Editing a nanobody against a DinB family protein

The target was a DinB family protein from Actinomycetes: MTDPVTPEPDTKDWTHVLQHGCAECGFDPAHEVGATGRWIRSALPRWDAVLQRPDATTRPAPEVWSPTEYAAHVVDVFLLFRARLELMVADDAPADGARFDDWDQDATALARRYWERDPAEVAHELTVAGTALADAFDAVPEDRWDRVGLRSNGSVFTTATFAAYLRHDVEHHLWDVAG

The starting nanobody, numbered sequentially like the target, was: EVQLLESGGGLVQAGDSLRLSCAASGRTLSSDAMGWFRQAPGKEREFVAAITWIGGSTYYADSVKGRFTISRDNAKNTVYLQMNSLKPEDTAIYYCAAVKYLEPGLYYDPDAYDYWGQGTQVTVSS

In silico complex, binder last:
């Protein structure tokens, strides 16, 4: 059995949603950043429901991820964003901003073999990784929401816009799977 | 099944450098974290260093910080431990460990790791 088709790479710079919203999923960038942890926790039951569907491992088309593949991607987003957040809000973060590399999500999906993932396994991982990220956002000191993150592709974040960017990624993928 | 194979151990003099490698084989789902632990005779296994696959976060025991560097080559599914300024108290069997998902904050805990190598001996003489 050959590995499944890799979806077309997404070359779009999604940071534009931080100013303009997202017409596809309806994301509104206005959000109380102090509520980010609560919002993450509220998204977890929606993913759990998606992963209990009978078709959770079925790609709707060869070039479109299954709900489980999208969920596995979101697990890795939670892990990545926790690592980046920790860099940005650290006591010893650089004055001109924490730096992190751009992430190749398609290479990650292949290396971690998303198409082979078990929905129950992924649901557990979402809960653990999502709760950890929610806790990390809850712990951001009030004076560190303006800390800077510099992605190697030129994108610039504050802790506040980084939180909004996370919310969009998760909400957009819930829209992808009609969750 | 994941199998971990350490290499690069040996006998060196204090102040020397040594580089350990740990290659993962078998069908692995790119372990979320890999790390190094060590055990000296008569002592409990202790944490040395860990690195996550996602984000590349690194963690070090206080006793090795500034002297040891952990790195990972994801294409080769291999983790390295560069050990500089070695001291006799670094003498131990060094074990590679891996886990598919590492609960945040538990990188130092050997019980958090599912897969272990057989170990490689590092001996540092005065």
């Amino acid at each position: 059995m050959t590995d499944p088709v890799t979806p077309e790479p997404d070359t779009k710079d999604w940071t534009h949603v931080l100013q303009h919203g997202c017409a596809e999923c309806g994301f509104d960038p206005a959000h109380e950043v102090g509520a980010t942890g609560r919002w993450i926790r509220s998204a977890l039951p929606r993913w759990d429901a998606v992963l209990q569907r009978p078709d959770a491992t079925t790609r709707p088309a060869p070039e479109v991820w299954s709900p489980t593949e999208y969920a596995a991607h979101v697990v890795d987003v939670f892990l990545l964003f926790r690592a980046r957040l920790e860099l940005m809000v650290a006591d010893d973060a650089p004055a001109d901003g924490a730096r992190f590399d751009d992430w190749d999500q398609d290479a990650t999906a292949l290396a971690r073999r998303y198409w082979e993932r078990d929905p129950a396994e992924v649901a557990h991982e979402l809960t653990v990784a999502g709760t950890a990220l929610a806790d990390a956002f809850d712990a951001v000191p009030e004076d560190r929401w303006d800390r800077v993150g510099l992605r190697s592709n030129g994108s610039v974040f504050t802790t506040a816009t980084f939180a909004a960017y996370l919310r969009h990624d998760v909400e957009h993928h819930l829209w992808d799977v009609a969750g | 099944e994941v199998q971990l194979l350490e290499s690069g151990g040996g006998l060196v003099q204090a102040g020397d450098s040594l580089r350990l490698s740990c290659a993962a084989s078998g069908r692995t789902l790119s372990s979320d974290a890999m790390g190094w632990f060590r055990q000296a005779p008569g002592k409990e296994r202790e944490f040395v260093a860990a690195i996550t696959w996602i984000g590349g976060s690194t963690y070090y025991a206080d006793s090795v910080k500034g002297r040891f560097t952990i790195s990972r080559d994801n294409a080769k599914n291999t983790v390295y431990l560069q050990m500089n300024s070695l001291k006799p108290e670094d003498t131990a069997i060094y074990y590679c460990a891996a886990v598919k998902y590492l609960e945040p904050g538990l990188y130092y805990d050997p019980d958090a790791y599912d897969y272990w190598g057989q170990g490689t001996q590092v001996t540092v003489s005065s």

All structures and binding effects here were computed rather than measured, so however plausible, they remain predictions.

The first round combined W53R and I54L in the nanobody's CDR2. W53 had rested against target T108, A111 and R112, and I54 against D76, L79, L80 and R112. Predicted affinity decreased sharply, and the variant could not be placed reliably on the target. An arginine beside the target's R112 may have been repelled, but either edit could have been responsible.

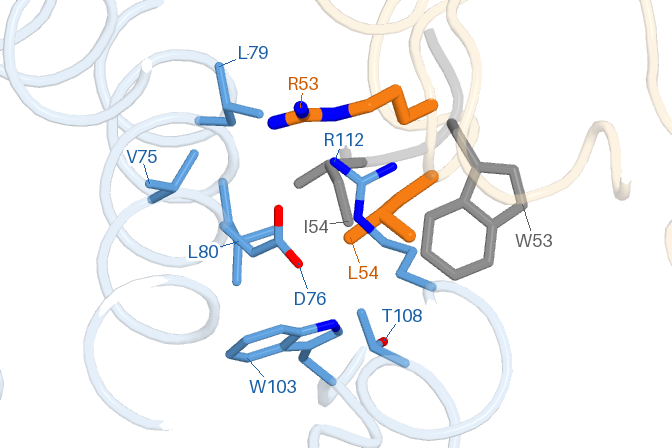
W53R and I54L overlaid on the earlier pose near target L79, L80 and R112, with old side chains gray, new ones orange and target residues blue. Throughout, dashed lines are the polar contacts of just the one model drawn; the description keeps to bonds found in a majority of the models.

Next came P110E in CDR3, at a proline with no stable target contact. Predicted affinity was essentially unchanged, and the starting sequence remained the working design. The glutamate found no partner either, suggesting that this position lay outside the interface.

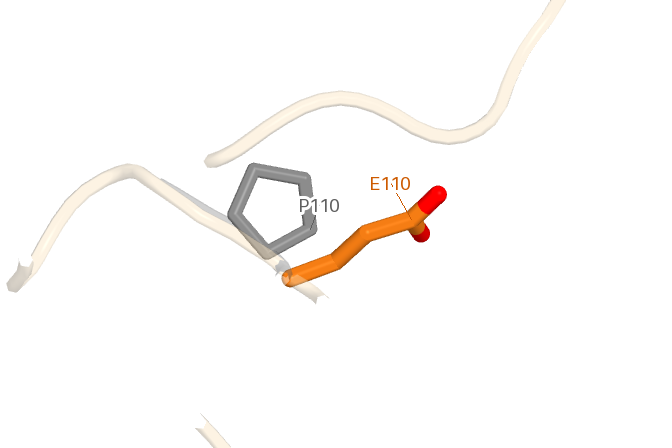
P110E, with no target residue close enough to draw.

Round three paired T28N in CDR1 with Y101F in CDR3. T28 had no lasting contact, while Y101 only grazed target L79. Predicted affinity increased greatly, and both edits entered the working design. N28 stayed clear of the target, but F101 settled against L79, E125 and V128. Elsewhere, binder S31, W53 and I54 gained contact with target R112, L79 and W103, respectively. Binder R27 lost both its salt bridge to E116 and its proximity to the like-charged R113, and S30 lost a backbone hydrogen bond to R112. Removing the hydroxyl probably let the ring sit among greasy side chains, although Y101F was never tested alone.

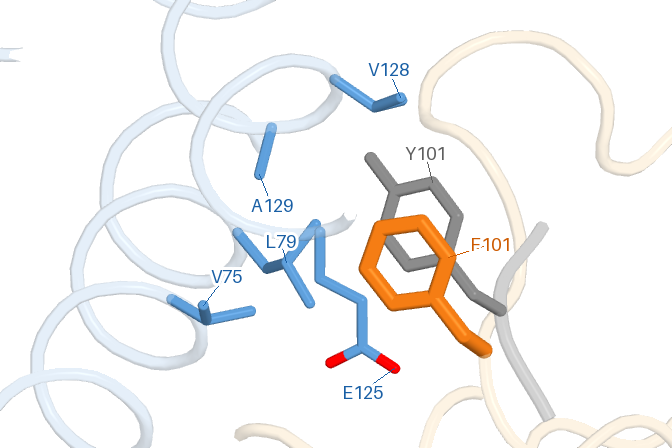
Y101F beside target L79, E125 and V128.

S31L replaced a CDR1 serine that lay against target R112 and made a backbone hydrogen bond to it. This brought an increase in predicted affinity, and L31 was kept. The leucine itself held no steady contact. Binder W53 traded L79 for A111, I54 lost target W103, and K100 was no longer near the target's like-charged R117. Reduced repulsion may have helped, but the contacts did not clearly explain the gain.

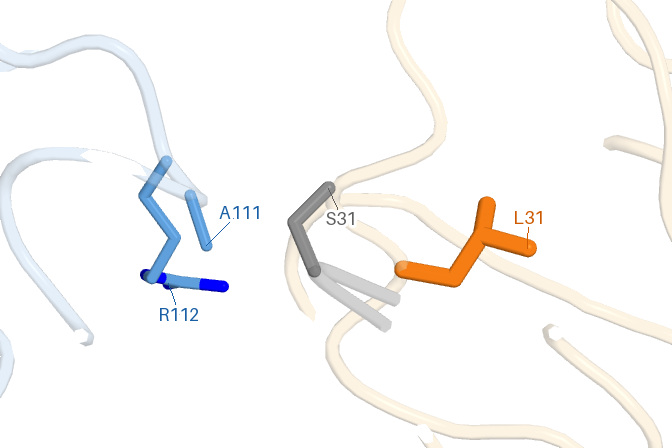
S31L near target A111 and R112.

Round five tried F101Y and E103R in CDR3, where F101 touched target L79, E125 and V128, and E103 touched V128. The result was a large decrease in predicted affinity, with no dependable binding arrangement. Restoring the hydroxyl may have undone the ring's fit, and reversing the charge at 103 could have added to the cost.

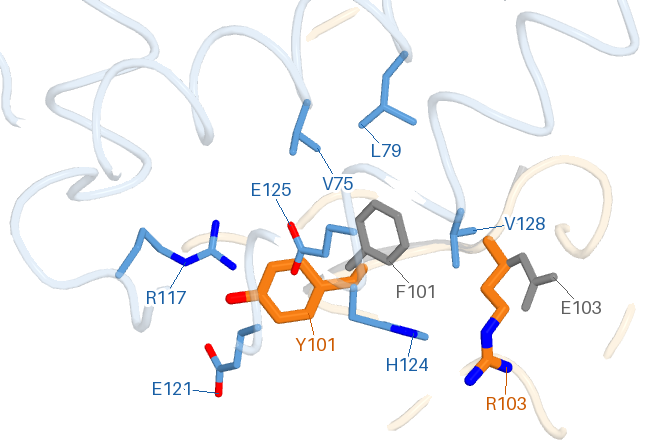
F101Y and E103R overlaid on the earlier pose near target L79, E125 and V128.

W53K and K100E followed. W53 had been leaning on target A111 and R112, while K100, in CDR3, just brushed R112. Predicted affinity decreased steeply, and the modelled placement became uncertain. As in the first round, a positive charge at 53 might have been unwelcome near R112, though again it came with another edit.

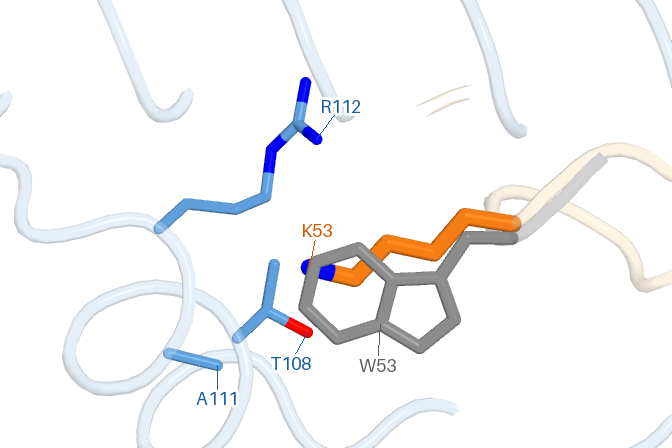
W53K overlaid on the earlier pose beside target T108, A111 and R112.

In round seven, F101W enlarged the ring that sat against target L79, E125 and V128. A large decrease in predicted affinity followed. The nanobody shifted, and the tryptophan retained E125 but lost L79 and V128. The site apparently suited a compact, nonpolar ring better than a bulkier one.

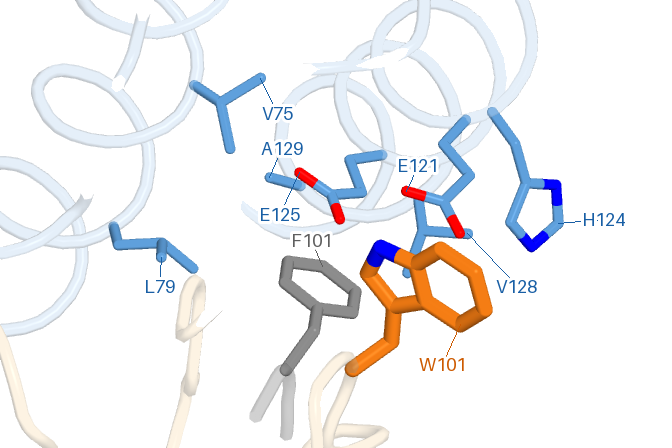
F101W among target L79, E125 and V128.

Round eight made D32S in CDR1 and S57R in CDR2. D32 had lightly touched target L79 and R112, and S57 had skimmed A83. Predicted affinity decreased markedly. S32 still grazed R112, while R57 lay against A83 and formed a salt bridge with E86. Binder L31 gained a backbone hydrogen bond to R112, and P104 exchanged L79 and R82 for V128. An exposed salt bridge often adds little, because water already satisfies both charges, and this one may not have offset the disturbed CDR3 packing or the loss of an acid near R112.

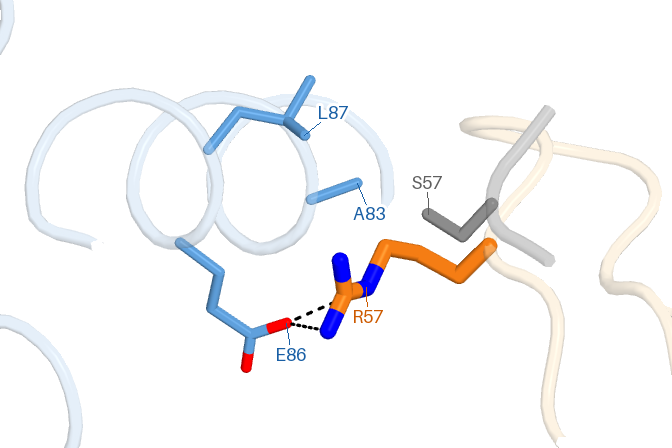
S57R near target A83, E86 and L87.

S30L in CDR1 was then combined with P104G in CDR3. S30 had contacted target R112, and P104 had nestled against L79, R82 and A132. Here predicted affinity decreased substantially. The nanobody moved, bringing L30 against V75, L79 and E125, while G104 only brushed R82. Binder N28 and L31 gained hydrogen bonds to E125 and R112, respectively, but I54 lost L79 and E103 lost V128. Glycine lacks proline's packing surface and rigidity, which could explain the decrease, though the leucine may also have pulled the binder out of place.

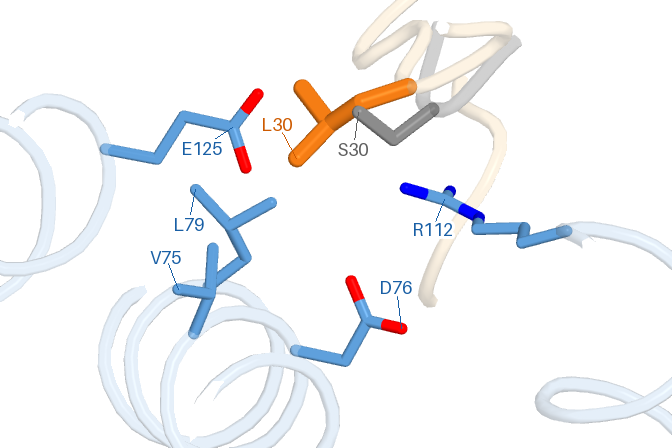
S30L near target V75, L79, R112 and E125, with the old binder overlaid on the new pose.

Round ten brought Y59F in CDR2 and G105R in CDR3, at residues that lay just within reach of target E86 and R82, respectively. The pair decreased predicted affinity considerably. Neither replacement held a stable contact. Binder W53 lost A111 and P104 lost L79, although L31 gained a backbone hydrogen bond to R112. Possible causes were removing a hydroxyl near E86 and putting a bulky positive residue into the loop near R82.

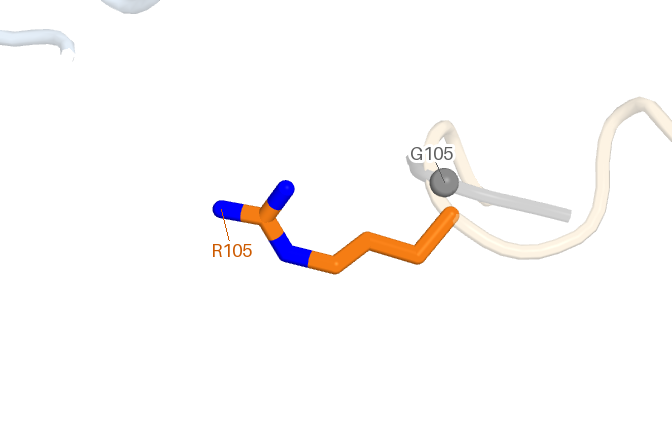
G105R, with the old binder overlaid on the new pose and no target residue close enough to draw.

W53H and G55A came next, both in CDR2. W53 was resting on target A111 and R112, and G55 made glancing contact with L80 and A83. Predicted affinity increased, and the working design took both edits. H53 sat against L79, while A55 lightly touched L79, L80 and A83. Binder L31 now met A111 and made a backbone hydrogen bond to R112. The smaller, largely neutral histidine may have made room for L31, and alanine may have steadied the loop, but their contributions were not separated.

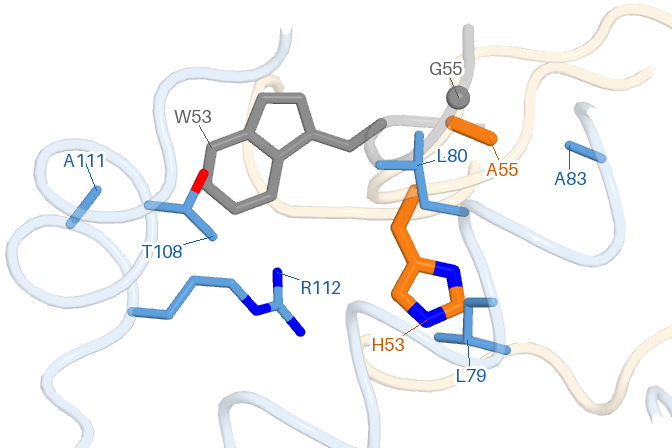
W53H and G55A near target L79, L80, A83, A111 and R112.

Round twelve shortened two side chains with L29V and E103D. L29, in CDR1, had no persistent contact, and E103 lay against target V128. Conservative as the edits were, predicted affinity decreased sharply. V29 remained out of contact and D103 still reached V128. Binder S30 gained R112 and F101 gained A129, but L31 lost A111 and its hydrogen bond to R112, and H53 lost L79. Perhaps L29 had supported CDR1 from within, though the shorter acid could also have mattered.

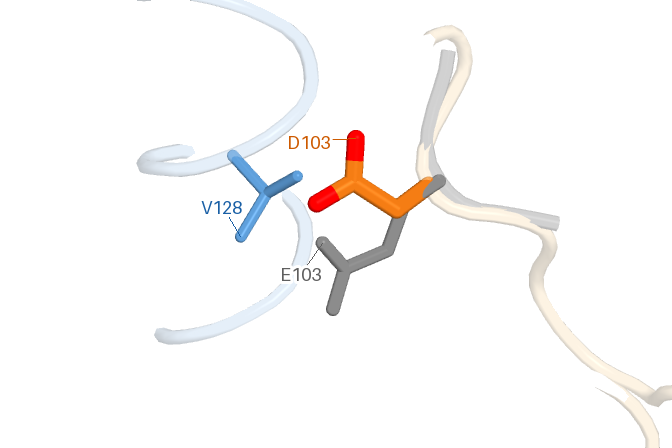
E103D beside target V128.

S57T added a methyl group to the serine that skimmed target A83. It left predicted affinity about level, and the working design kept serine. Threonine made the same faint contact, consistent with a position at the edge of the interface.

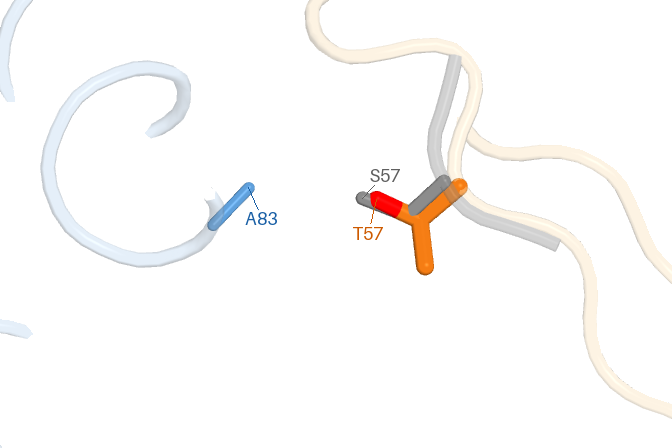
S57T beside target A83.

Round fourteen tested I54L alone, at the isoleucine touching target D76, L79, L80 and R112. Predicted affinity decreased by a wide margin. Leucine kept D76 and L80 but lost L79 and R112, while binder L31 gained packing against R112. The two side chains have the same size, so isoleucine's branch near the backbone probably gave the better fit. This edit may therefore have contributed to the first round's result.

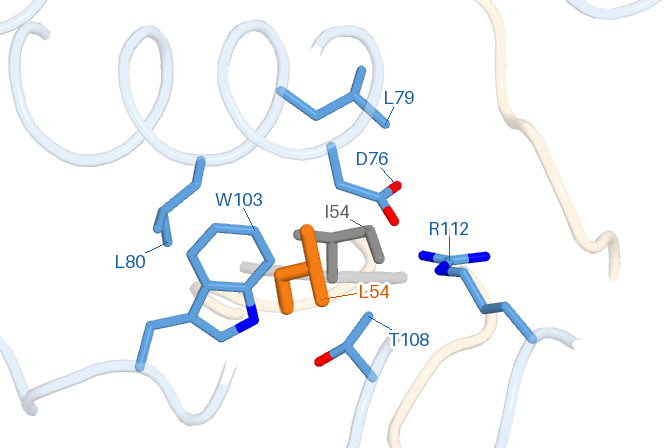
I54L among target D76, L79, L80 and R112.

Y59I and P104N were tried together. Y59 by now hydrogen-bonded to target E86, and P104 sat against L79, R82 and A132. Predicted affinity decreased heavily, and no trustworthy complex emerged. Isoleucine could not supply that hydrogen bond, and asparagine put a polar group on a largely nonpolar patch, so either could have been costly.

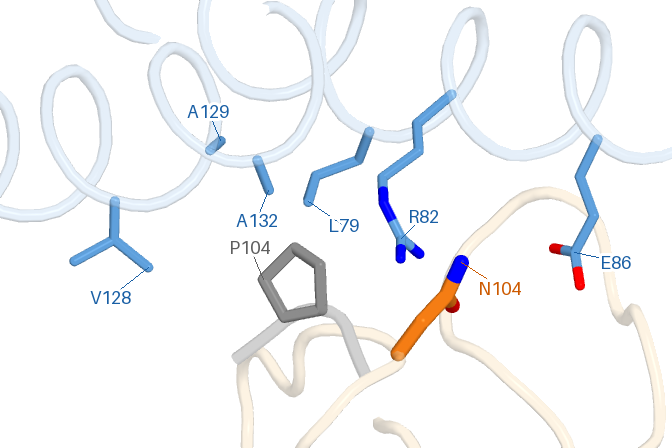
P104N overlaid on the earlier pose near target L79, R82 and A132.

The best design overall came from round eleven and carried T28N, S31L, W53H, G55A and Y101F. Its predicted affinity was far above that of the start, and its interface was modelled with confidence.

Its sequence was: EVQLLESGGGLVQAGDSLRLSCAASGRNLSLDAMGWFRQAPGKEREFVAAITHIAGSTYYADSVKGRFTISRDNAKNTVYLQMNSLKPEDTAIYYCAAVKFLEPGLYYDPDAYDYWGQGTQVTVSS

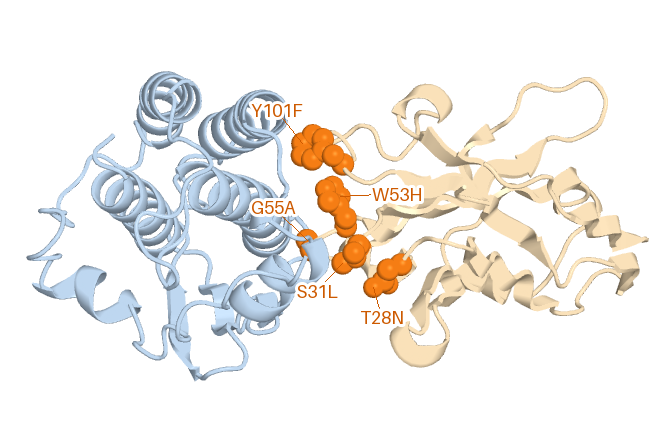
The final complex, with the target pale blue, the nanobody pale orange and side chains that differ from the start shown as orange spheres.

The predictions favor a binder that closely covers the target's helical surface around L79, where nanobody H53, I54, F101 and P104 converged. The clearest preferences were isoleucine over leucine at 54, reaching target D76, L80 and R112, and phenylalanine over tryptophan at 101, reaching E125 and V128. Evidence from paired edits also favors a small, largely neutral ring at 53 with alanine at 55, proline at 104 against target R82 and A132, glutamate at 103 against V128, and tyrosine at 59 to hydrogen-bond with E86. Leucine is favored at 31, where it ended up against target A111 and, like binder K100, made a backbone hydrogen bond to R112.

The same predictions argue against extra bulk at binder position 101 and, less directly, against a hydroxyl there, positive charge at 53 or 103, and replacing P104. They also discourage giving up packing around the target's L79 for a salt bridge at the rim.